# Minibinder contacts on the DjlA N-terminal domain-containing protein

One tyrosine stands out at this site, sitting on a target helix where both helix 1 and helix 2 of the starting binder reach it. The target is a bacterial co-chaperone DjlA N-terminal domain-containing protein, possibly just one domain of it, and the design is a 75-residue minibinder.

Target sequence: MNDFVTNWTKDELKAYIMIFCSHADFNESKAEKAYIKSKIKDLDLQQIHREFDKDNDYQSIQKIRSSLSSLNYNPEELETLITEIKELFMVDGHIDTLEHNLLLGLKHILKDP

Starting binder: SPSKFRYLAQALFVLEELGEEYPEFEEPADRIMREISEAKSKEEARRVVQEFMDKYDDEKIAEALQKALEIIERQ

Folding the sequences together gives this model.
Amino acid sequence: MNDFVTNWTKDELKAYIMIFCSHADFNESKAEKAYIKSKIKDLDLQQIHREFDKDNDYQSIQKIRSSLSSLNYNPEELETLITEIKELFMVDGHIDTLEHNLLLGLKHILKDP
Amino acid sequence: SPSKFRYLAQALFVLEELGEEYPEFEEPADRIMREISEAKSKEEARRVVQEFMDKYDDEKIAEALQKALEIIERQ
Repeated sequence: MNDFVTNWTKDELKAYIMIFCSHADFNESKAEKAYIKSKIKDLDLQQIHREFDKDNDYQSIQKIRSSLSSLNYNPEELETLITEIKELFMVDGHIDTLEHNLLLGLKHILKDP
Repeated sequence: SPSKFRYLAQALFVLEELGEEYPEFEEPADRIMREISEAKSKEEARRVVQEFMDKYDDEKIAEALQKALEIIERQ
């Protein structure tokens, strides 16, 4: 057990990951906010966002890994999550090199937590 | 948040892969990841990486640190 144990549901973890991805360049767009809201209903996104704001990137990565280890994702759920992250990056019409590299790192963590 | 250092996560993933590929570097990679993430500026993050580059002379960790440095410099 480590210091990064969360009590997140799968939806809370997804919200955290999407907020993490949308803030990789400090400019969460209106389109990204709309996409996140469309994928996660009935969740206090402000509370998740406040937690993200307190975390540095190491803390964020460790919380994501810890939550994935404790939540039982099947392969279809993981592929759906990866697809939604790709869609989030594509909301502005293209993936840049930095987003692509971030996606590769996240795919690694998601498939081998 | 204006306080977060942009794209630092990519540098961390390079170090995480080092520790996964070479178990003997798992602990130093984790320490480096933690210290880089505590940096409050691009210049501070660069200094942290350079200090670790001076500390280790192994080719594998040096290569990973150089990649992390290049990522930090592009931010």

All structures and effects on binding described here are computed predictions, not laboratory measurements. Each trial applies script-chosen mutations to the best binder so far, called the reference.

## The hydrophobic patch and its borders

Trial 1 combines p.Phe13Glu and p.Glu38Ala. Binder Phe13, on helix 1, lies against target Ile61, Leu102, Gly105, Leu106 and Ile109, while Glu38, on helix 2, grazes target Asn56. Following these mutations, the design is predicted to bind much more weakly. No reliable pose emerges, but a carboxylate is probably a poor match for so nonpolar a patch.

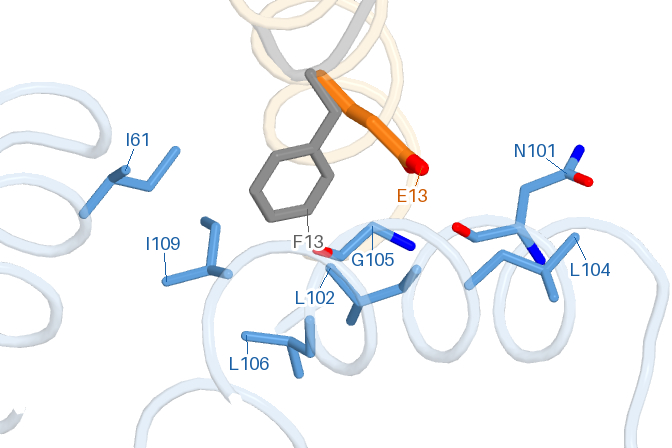
Close-up of p.Phe13Glu laid onto the earlier pose, with the old side chain gray, the new one orange and target residues, including Ile61, Leu102 and Ile109, blue. Here and below, any dashes link polar atoms that lie close in one sampled model; the text goes by what most predictions agree on, which may be fewer bonds.

Trial 2 makes p.Arg6Lys and p.Tyr7Met in the binder's N-terminal loop, where Arg6 brushes target Phe26 and Tyr7 rests on target Ala24, Asp25 and Leu98. The pair is likely a large setback for predicted binding. The binder cannot be placed with confidence. Since lysine preserves the charge, losing the tyrosine ring is the more plausible cause.

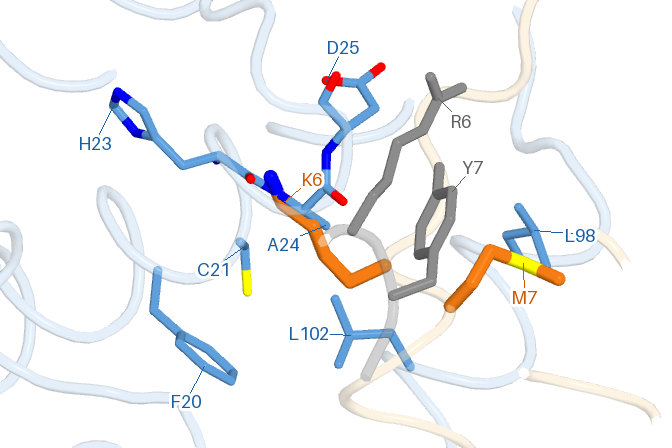
Mutations p.Arg6Lys and p.Tyr7Met laid onto the earlier pose, near target Ala24, Asp25 and Leu98.

Trial 3 pairs p.Arg6Phe with p.Leu12Tyr. Binder Arg6 only skims target Phe26, whereas Leu12, on helix 1, sits against target Asp57, Tyr58 and Ile61. The variant is predicted to be less able to bind. Its pose is uncertain, and either new ring could be awkward to accommodate.

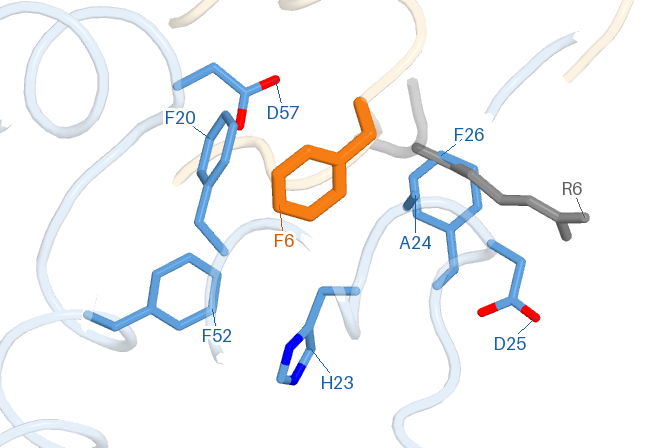
Mutation p.Arg6Phe near target His23, Phe26 and Phe52.

Trial 4 introduces p.Leu12Lys and p.Asp30Leu. Both old residues touch target Tyr58, and Asp30, on binder helix 2, also hydrogen-bonds to it. With these in place, modelled binding is far weaker than for the reference. There is no dependable pose; a charge beside target Ile61 and the missing hydrogen bond may both contribute.

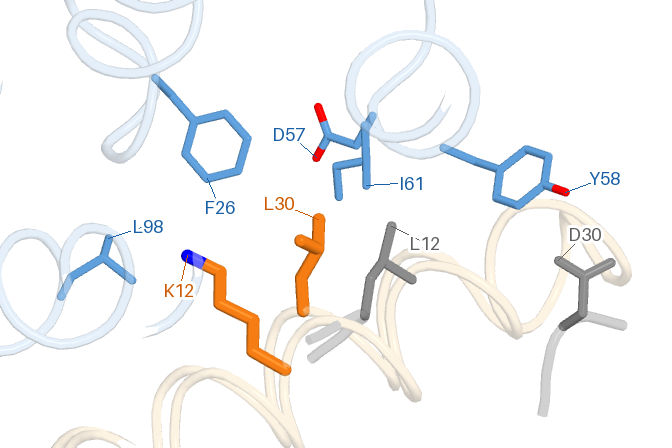
Mutations p.Leu12Lys and p.Asp30Leu near target Asp57, Tyr58 and Ile61.

## Around target Asn56, Asp57 and Tyr58

Trial 5 tests p.Ser3Arg and p.Ser37Ala. Ser3, in the binder's loop, has no lasting contact, while Ser37, on helix 2, touches target Asn56 and Tyr58 and hydrogen-bonds to the latter's backbone. Put simply, the pair is predicted to make the binder stick more tightly, and it becomes the reference.

Binder Arg3 forms a salt bridge with target Asp57, lies against Phe26, Phe52 and Asn56, and hydrogen-bonds to Ser60 and the backbones of Phe52 and Asp55. Binder Pro2 gains contact with target Asp55 and Asn56, and binder Ala37 stays against Tyr58. Arginine plausibly suits this acidic, aromatic niche, and alanine a close approach to Tyr58, but their contributions cannot be separated.

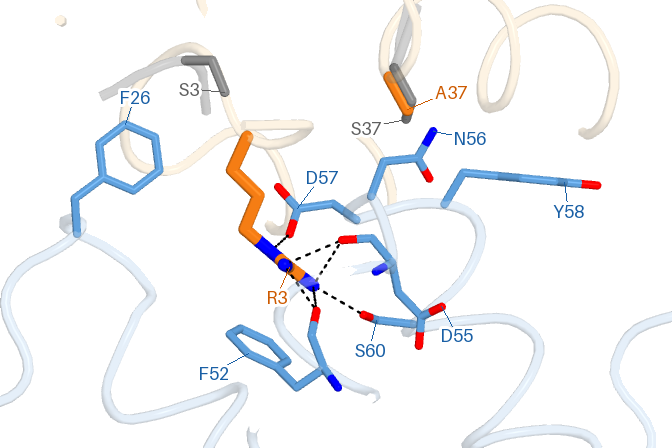
Mutations p.Ser3Arg and p.Ser37Ala near target Phe52, Asp57 and Tyr58, with the old binder laid onto the new pose.

Trial 6 applies p.Ala37Leu and p.Glu38Ala to helix 2, where Ala37 meets target Tyr58 and Glu38 hardly reaches target Asn56. Following these mutations, the design is expected to bind much more weakly. No trustworthy pose results, though leucine may need more room than position 37 offers.

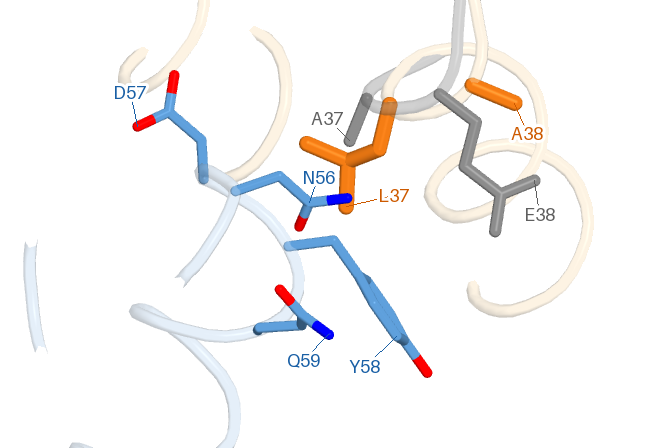
Mutations p.Ala37Leu and p.Glu38Ala laid onto the earlier pose, near target Asn56 and Tyr58.

Trial 7 joins p.Phe5Tyr with p.Ala37Gln. Phe5, in the binder's loop, grazes target Phe26, and binder Ala37 rests on target Tyr58. This is likely a major setback for computed binding. The placement is unresolved, but a second larger residue at position 37 again suggests crowding.

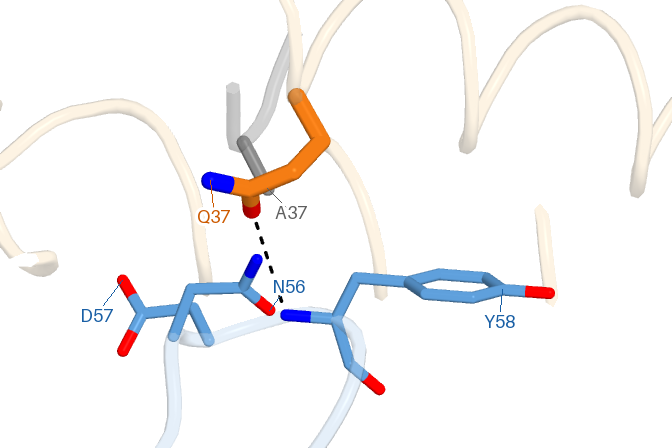
Mutation p.Ala37Gln beside target Asn56, Asp57 and Tyr58.

Trial 8 makes p.Ala9Leu and p.Arg34Gly. Ala9, on binder helix 1, touches target Phe20 and Asp57, while Arg34, on helix 2, leans on target Tyr58. The variant is predicted to be far less able to bind, and has no convincing pose. Leucine might overfill a small space, or glycine might loosen helix 2.

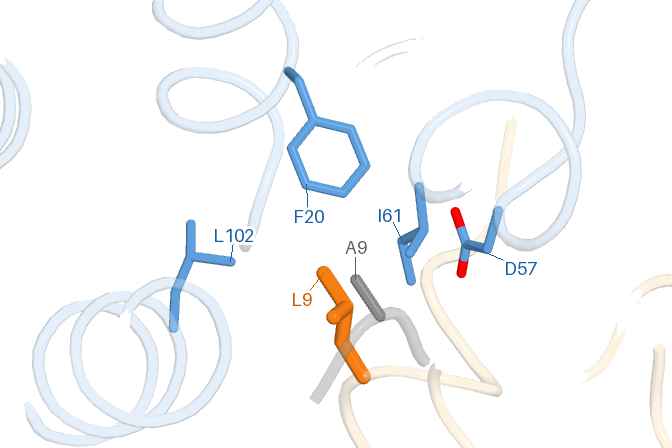
Mutation p.Ala9Leu among target Phe20, Asp57, Ile61 and Leu102.

## From the target's C-terminal edge across the site

Trial 9 places p.Glu16Tyr and p.Glu20Arg on helix 1. Binder Glu16 forms a salt bridge with target Arg65; binder Glu20 hydrogen-bonds to target His108 but lies near the like-charged Asp112. With both in place, predicted binding is much stronger than for the reference, and both are carried forward.

Binder Tyr16 lies against target Arg65 and Ile109 and hydrogen-bonds to the Asp112 backbone. Binder Arg20, although close to the positive target Arg65, forms a salt bridge with Asp112 and a hydrogen bond to the Pro113 backbone. Binder Glu17 now bonds to target His108. Added packing and the switch from repulsion to attraction at Asp112 may both help.

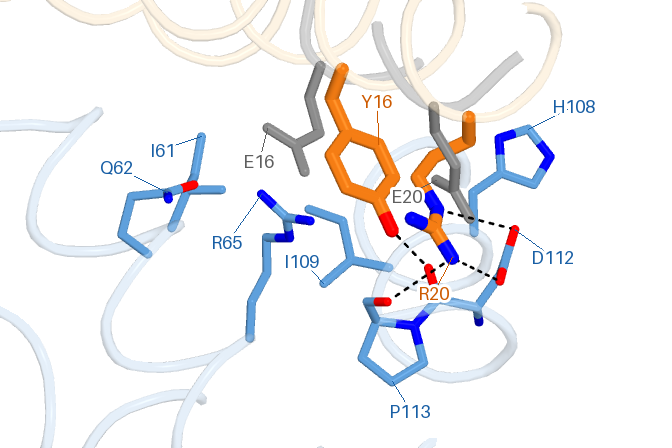
Mutations p.Glu16Tyr and p.Glu20Arg near target Arg65, Ile109, Asp112 and Pro113.

Trial 10 combines p.Arg3Pro and p.Arg20Glu, replacing the arginines paired with target Asp57 and Asp112, respectively. Put simply, the binder is expected to stick less tightly. Its Pro3 holds no steady contact, its Glu20 scarcely meets the target, and its Glu17 loses the bond to target His108. New contacts from binder Lys4 and Tyr16 apparently fail to compensate.

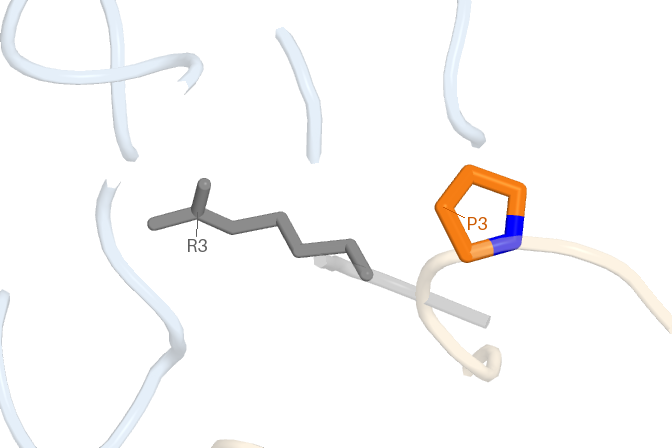
Mutation p.Arg3Pro with the old binder laid onto the new pose and no target residue near enough to draw.

Trial 11 tests p.Leu12Val and p.Arg34Ala. Binder Leu12 spans target Asp57, Tyr58 and Ile61, and binder Arg34 also touches Tyr58. Following these mutations, the design is predicted to bind far more weakly. Binder Ala34 still meets target Tyr58, but Val12 reaches only target Ile61, with which binder Met33 loses contact. The shorter side chains probably leave this region underpacked.

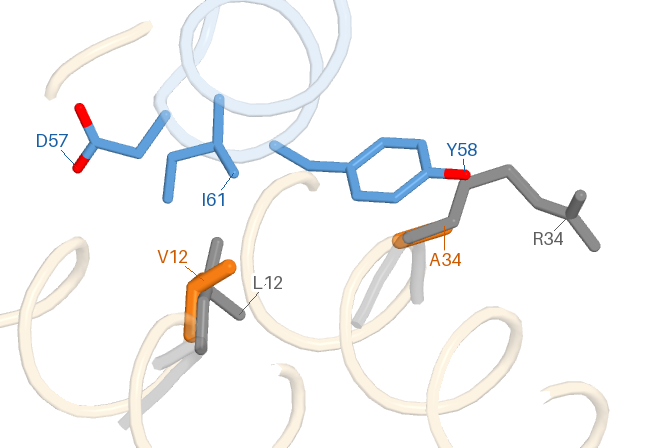
Mutations p.Leu12Val and p.Arg34Ala beside target Asp57, Tyr58 and Ile61.

Trial 12 pairs p.Arg3Pro with p.Tyr16Leu. Binder Arg3 occupies the niche at target Asp57, while binder Tyr16 contacts target Arg65, Ile109 and the Asp112 backbone. For predicted binding this is likely a wash, and the reference stays. Binder Leu16 keeps the packing without the hydrogen bond, Pro3 has no stable partner, and Arg20 loses its salt bridge. The contacts do not explain why these losses cost so little.

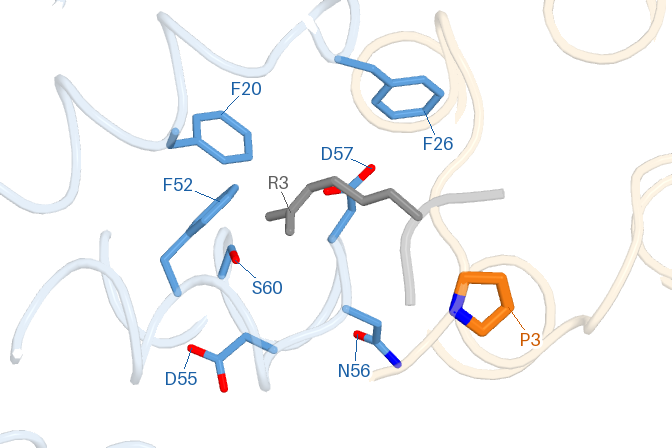
Mutation p.Arg3Pro near target Phe26, Phe52, Asp57 and Ser60.

Trial 13 makes p.Phe5Tyr and p.Tyr16Leu. Binder Phe5 brushes target Phe26, and binder Tyr16 covers target Arg65 and Ile109. The variant is expected to be about as able to bind, and is not kept. Its Tyr5 remains peripheral, Leu16 retains both packing partners, and Arg20 gains a hydrogen bond to target His108. Nonpolar bulk at position 16 seems to matter more than the hydroxyl.

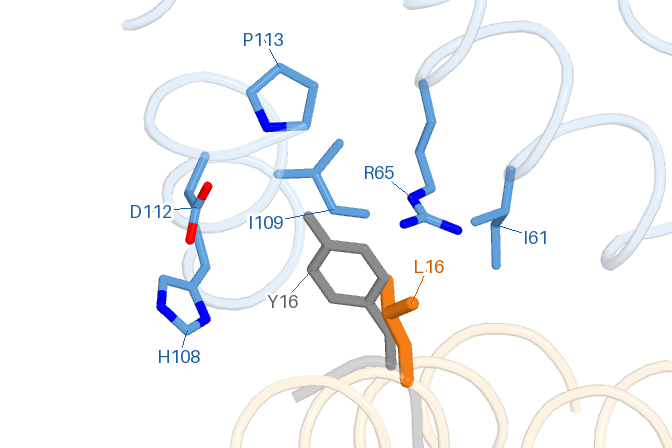
Mutation p.Tyr16Leu near target Arg65, Ile109 and Asp112.

Trial 14 introduces p.Arg20Glu and p.Met33Arg. Binder Arg20 engages target Asp112 and Pro113, while Met33, on helix 2, lies on target Tyr58 and Ile61. With these in place, computed binding is far weaker than for the reference. No pose is reliable; repulsion from Asp112 and a charge on a nonpolar surface are both possible causes.

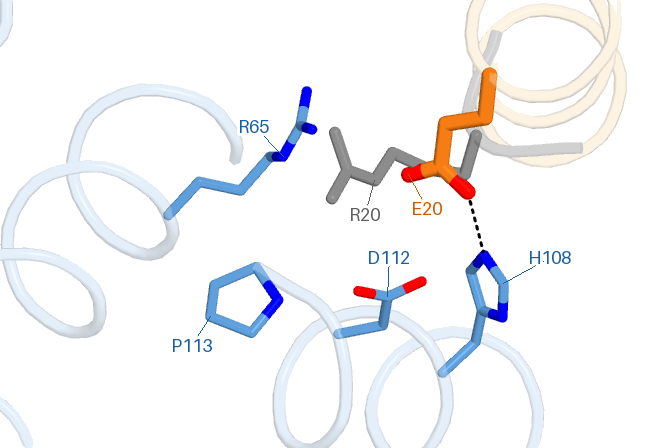
Mutation p.Arg20Glu near target Arg65, His108, Asp112 and Pro113.

## The binder's N-terminal loop and helix 1

Trial 15 combines p.Phe5Val and p.Phe13Thr. Binder Phe5 skims target Phe26, whereas binder Phe13 covers target Phe20, Ile61, Leu102, Gly105 and Ile109. Put simply, the binder is predicted to stick less tightly. Its Val5 just grazes target Asp57, Thr13 reaches only target Gly105, and binder Pro2 and Arg3 shed contacts. Threonine is probably too small to cover the patch.

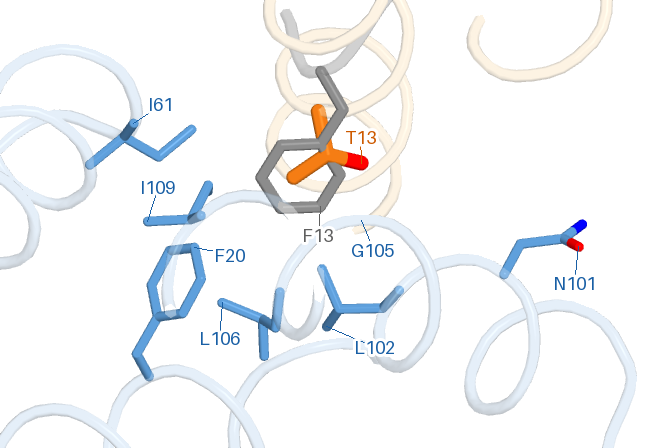
Mutation p.Phe13Thr near target Phe20, Ile61, Leu102 and Gly105.

Trial 16 applies p.Phe5Trp and p.Phe13Asn to the same binder rings, one beside target Phe26 and the other on the hydrophobic patch. Following these mutations, modelled binding is much weaker. The pose is uncertain, but asparagine, like glutamate and threonine, is presumably a poor substitute for a broad nonpolar ring.

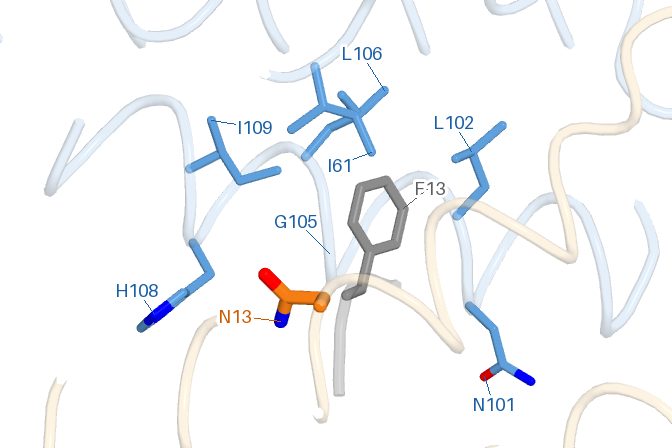
Mutation p.Phe13Asn near target Ile61, Leu102, Leu106 and Ile109.

Trial 17 tests p.Arg6His and p.Tyr16Glu. In this reference, binder Arg6 rests on target Phe26, and binder Tyr16 on target Arg65 and Ile109. The pair is likely a large setback for predicted binding. The pose shifts: binder His6 meets target His23 and Phe52 and hydrogen-bonds to Asp57, while binder Pro2 and Arg3 lose contacts. Glu16 hardly reaches the tyrosine's former partners. Lost packing, the shift or both may be responsible.

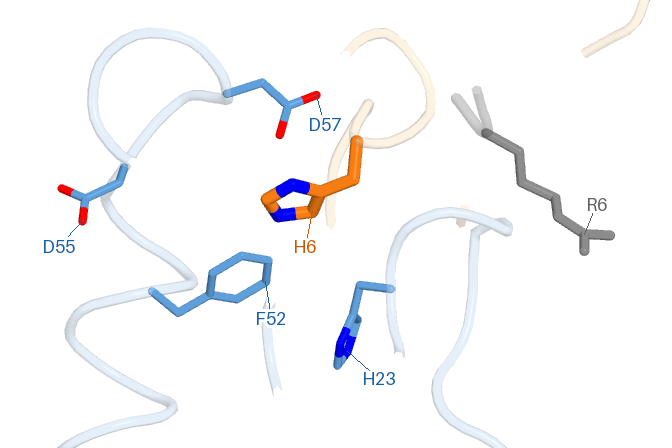
Mutation p.Arg6His near target His23, Phe52 and Asp57, with the old binder laid onto the new pose.

Trial 18 joins p.Tyr16Asp with p.Ala37His. Binder Tyr16 contacts target Arg65, Ile109 and Asp112, and binder Ala37 sits against target Asn56 and Tyr58. The variant is predicted to be much less able to bind. It has no credible pose, though the result fits a preference for nonpolar bulk at position 16 and a small residue at 37.

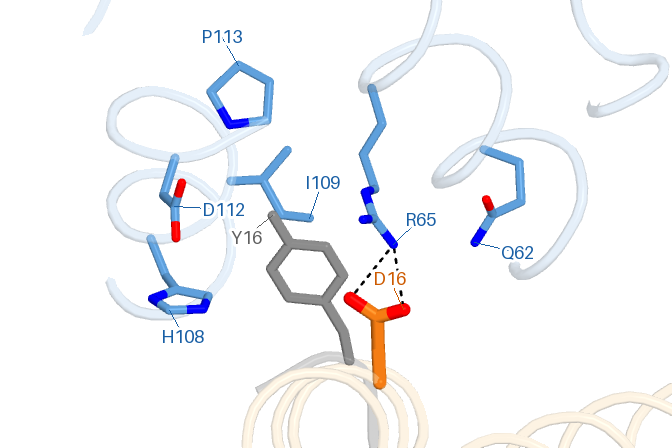
Mutation p.Tyr16Asp near target Arg65, Ile109 and Asp112.

Trial 19 makes p.Phe5Met and p.Arg6Lys. Binder Phe5 brushes target Phe26, and binder Arg6 lies against it. With both in place, predicted binding is stronger than for the reference, and both are kept. Binder Met5 stays marginal, while Lys6 touches target Asp25 as well as Phe26. Binder Tyr7 gains packing against target Ala24 and Asp25 and a backbone-to-backbone hydrogen bond with Ala24. The loop appears better seated, although neither mutation can be credited alone.

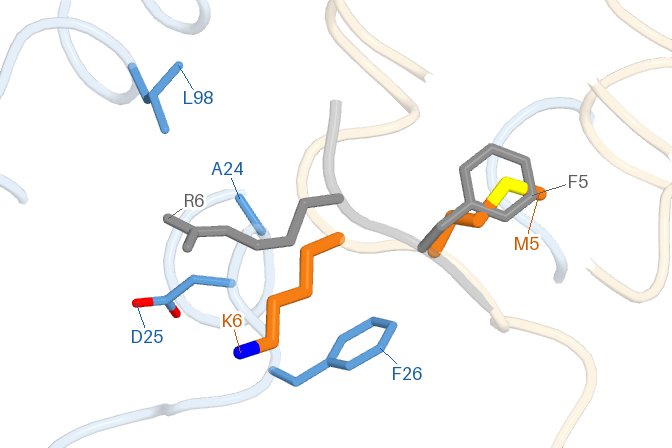
Mutations p.Arg6Lys and p.Phe5Met near target Ala24, Asp25, Phe26 and Leu98.

## The whole interface

The best design comes from trial 19 and is predicted to bind far better than the start, with a confidently modelled interface. It carries p.Ser3Arg, p.Phe5Met, p.Arg6Lys, p.Glu16Tyr, p.Glu20Arg and p.Ser37Ala.

Final binder: SPRKMKYLAQALFVLYELGREYPEFEEPADRIMREIAEAKSKEEARRVVQEFMDKYDDEKIAEALQKALEIIERQ

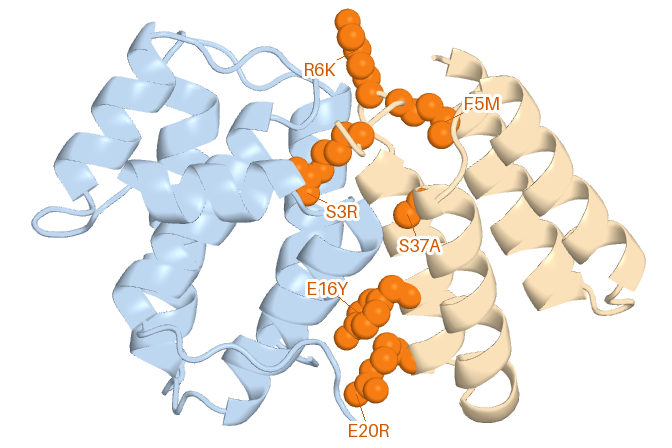
The final complex, with the target pale blue, the binder pale orange and side chains that differ from the start as orange spheres.

Because mutations always come in pairs, preferences at single positions are inferences. At the centre, the predictions favor a large nonpolar ring, binder Phe13, on the patch around target Ile61, Leu102 and Ile109, with binder Leu12 alongside. Binder Asp30, Met33, Arg34 and a small residue at 37 surround target Tyr58.

At the target's C-terminal edge, they favor tyrosine or leucine at binder position 16 and arginine at 20, facing target Asp112. In the binder's loop, they favor Met5 with Lys6, and Tyr7 against target Ala24 and Asp25. Binder Arg3 fits well beside target Asp57, yet one variant loses it at no evident cost.

The predictions argue against small or polar residues at binder position 13, shortening or charging Leu12, acids at 16 or 20, and bulk at 37.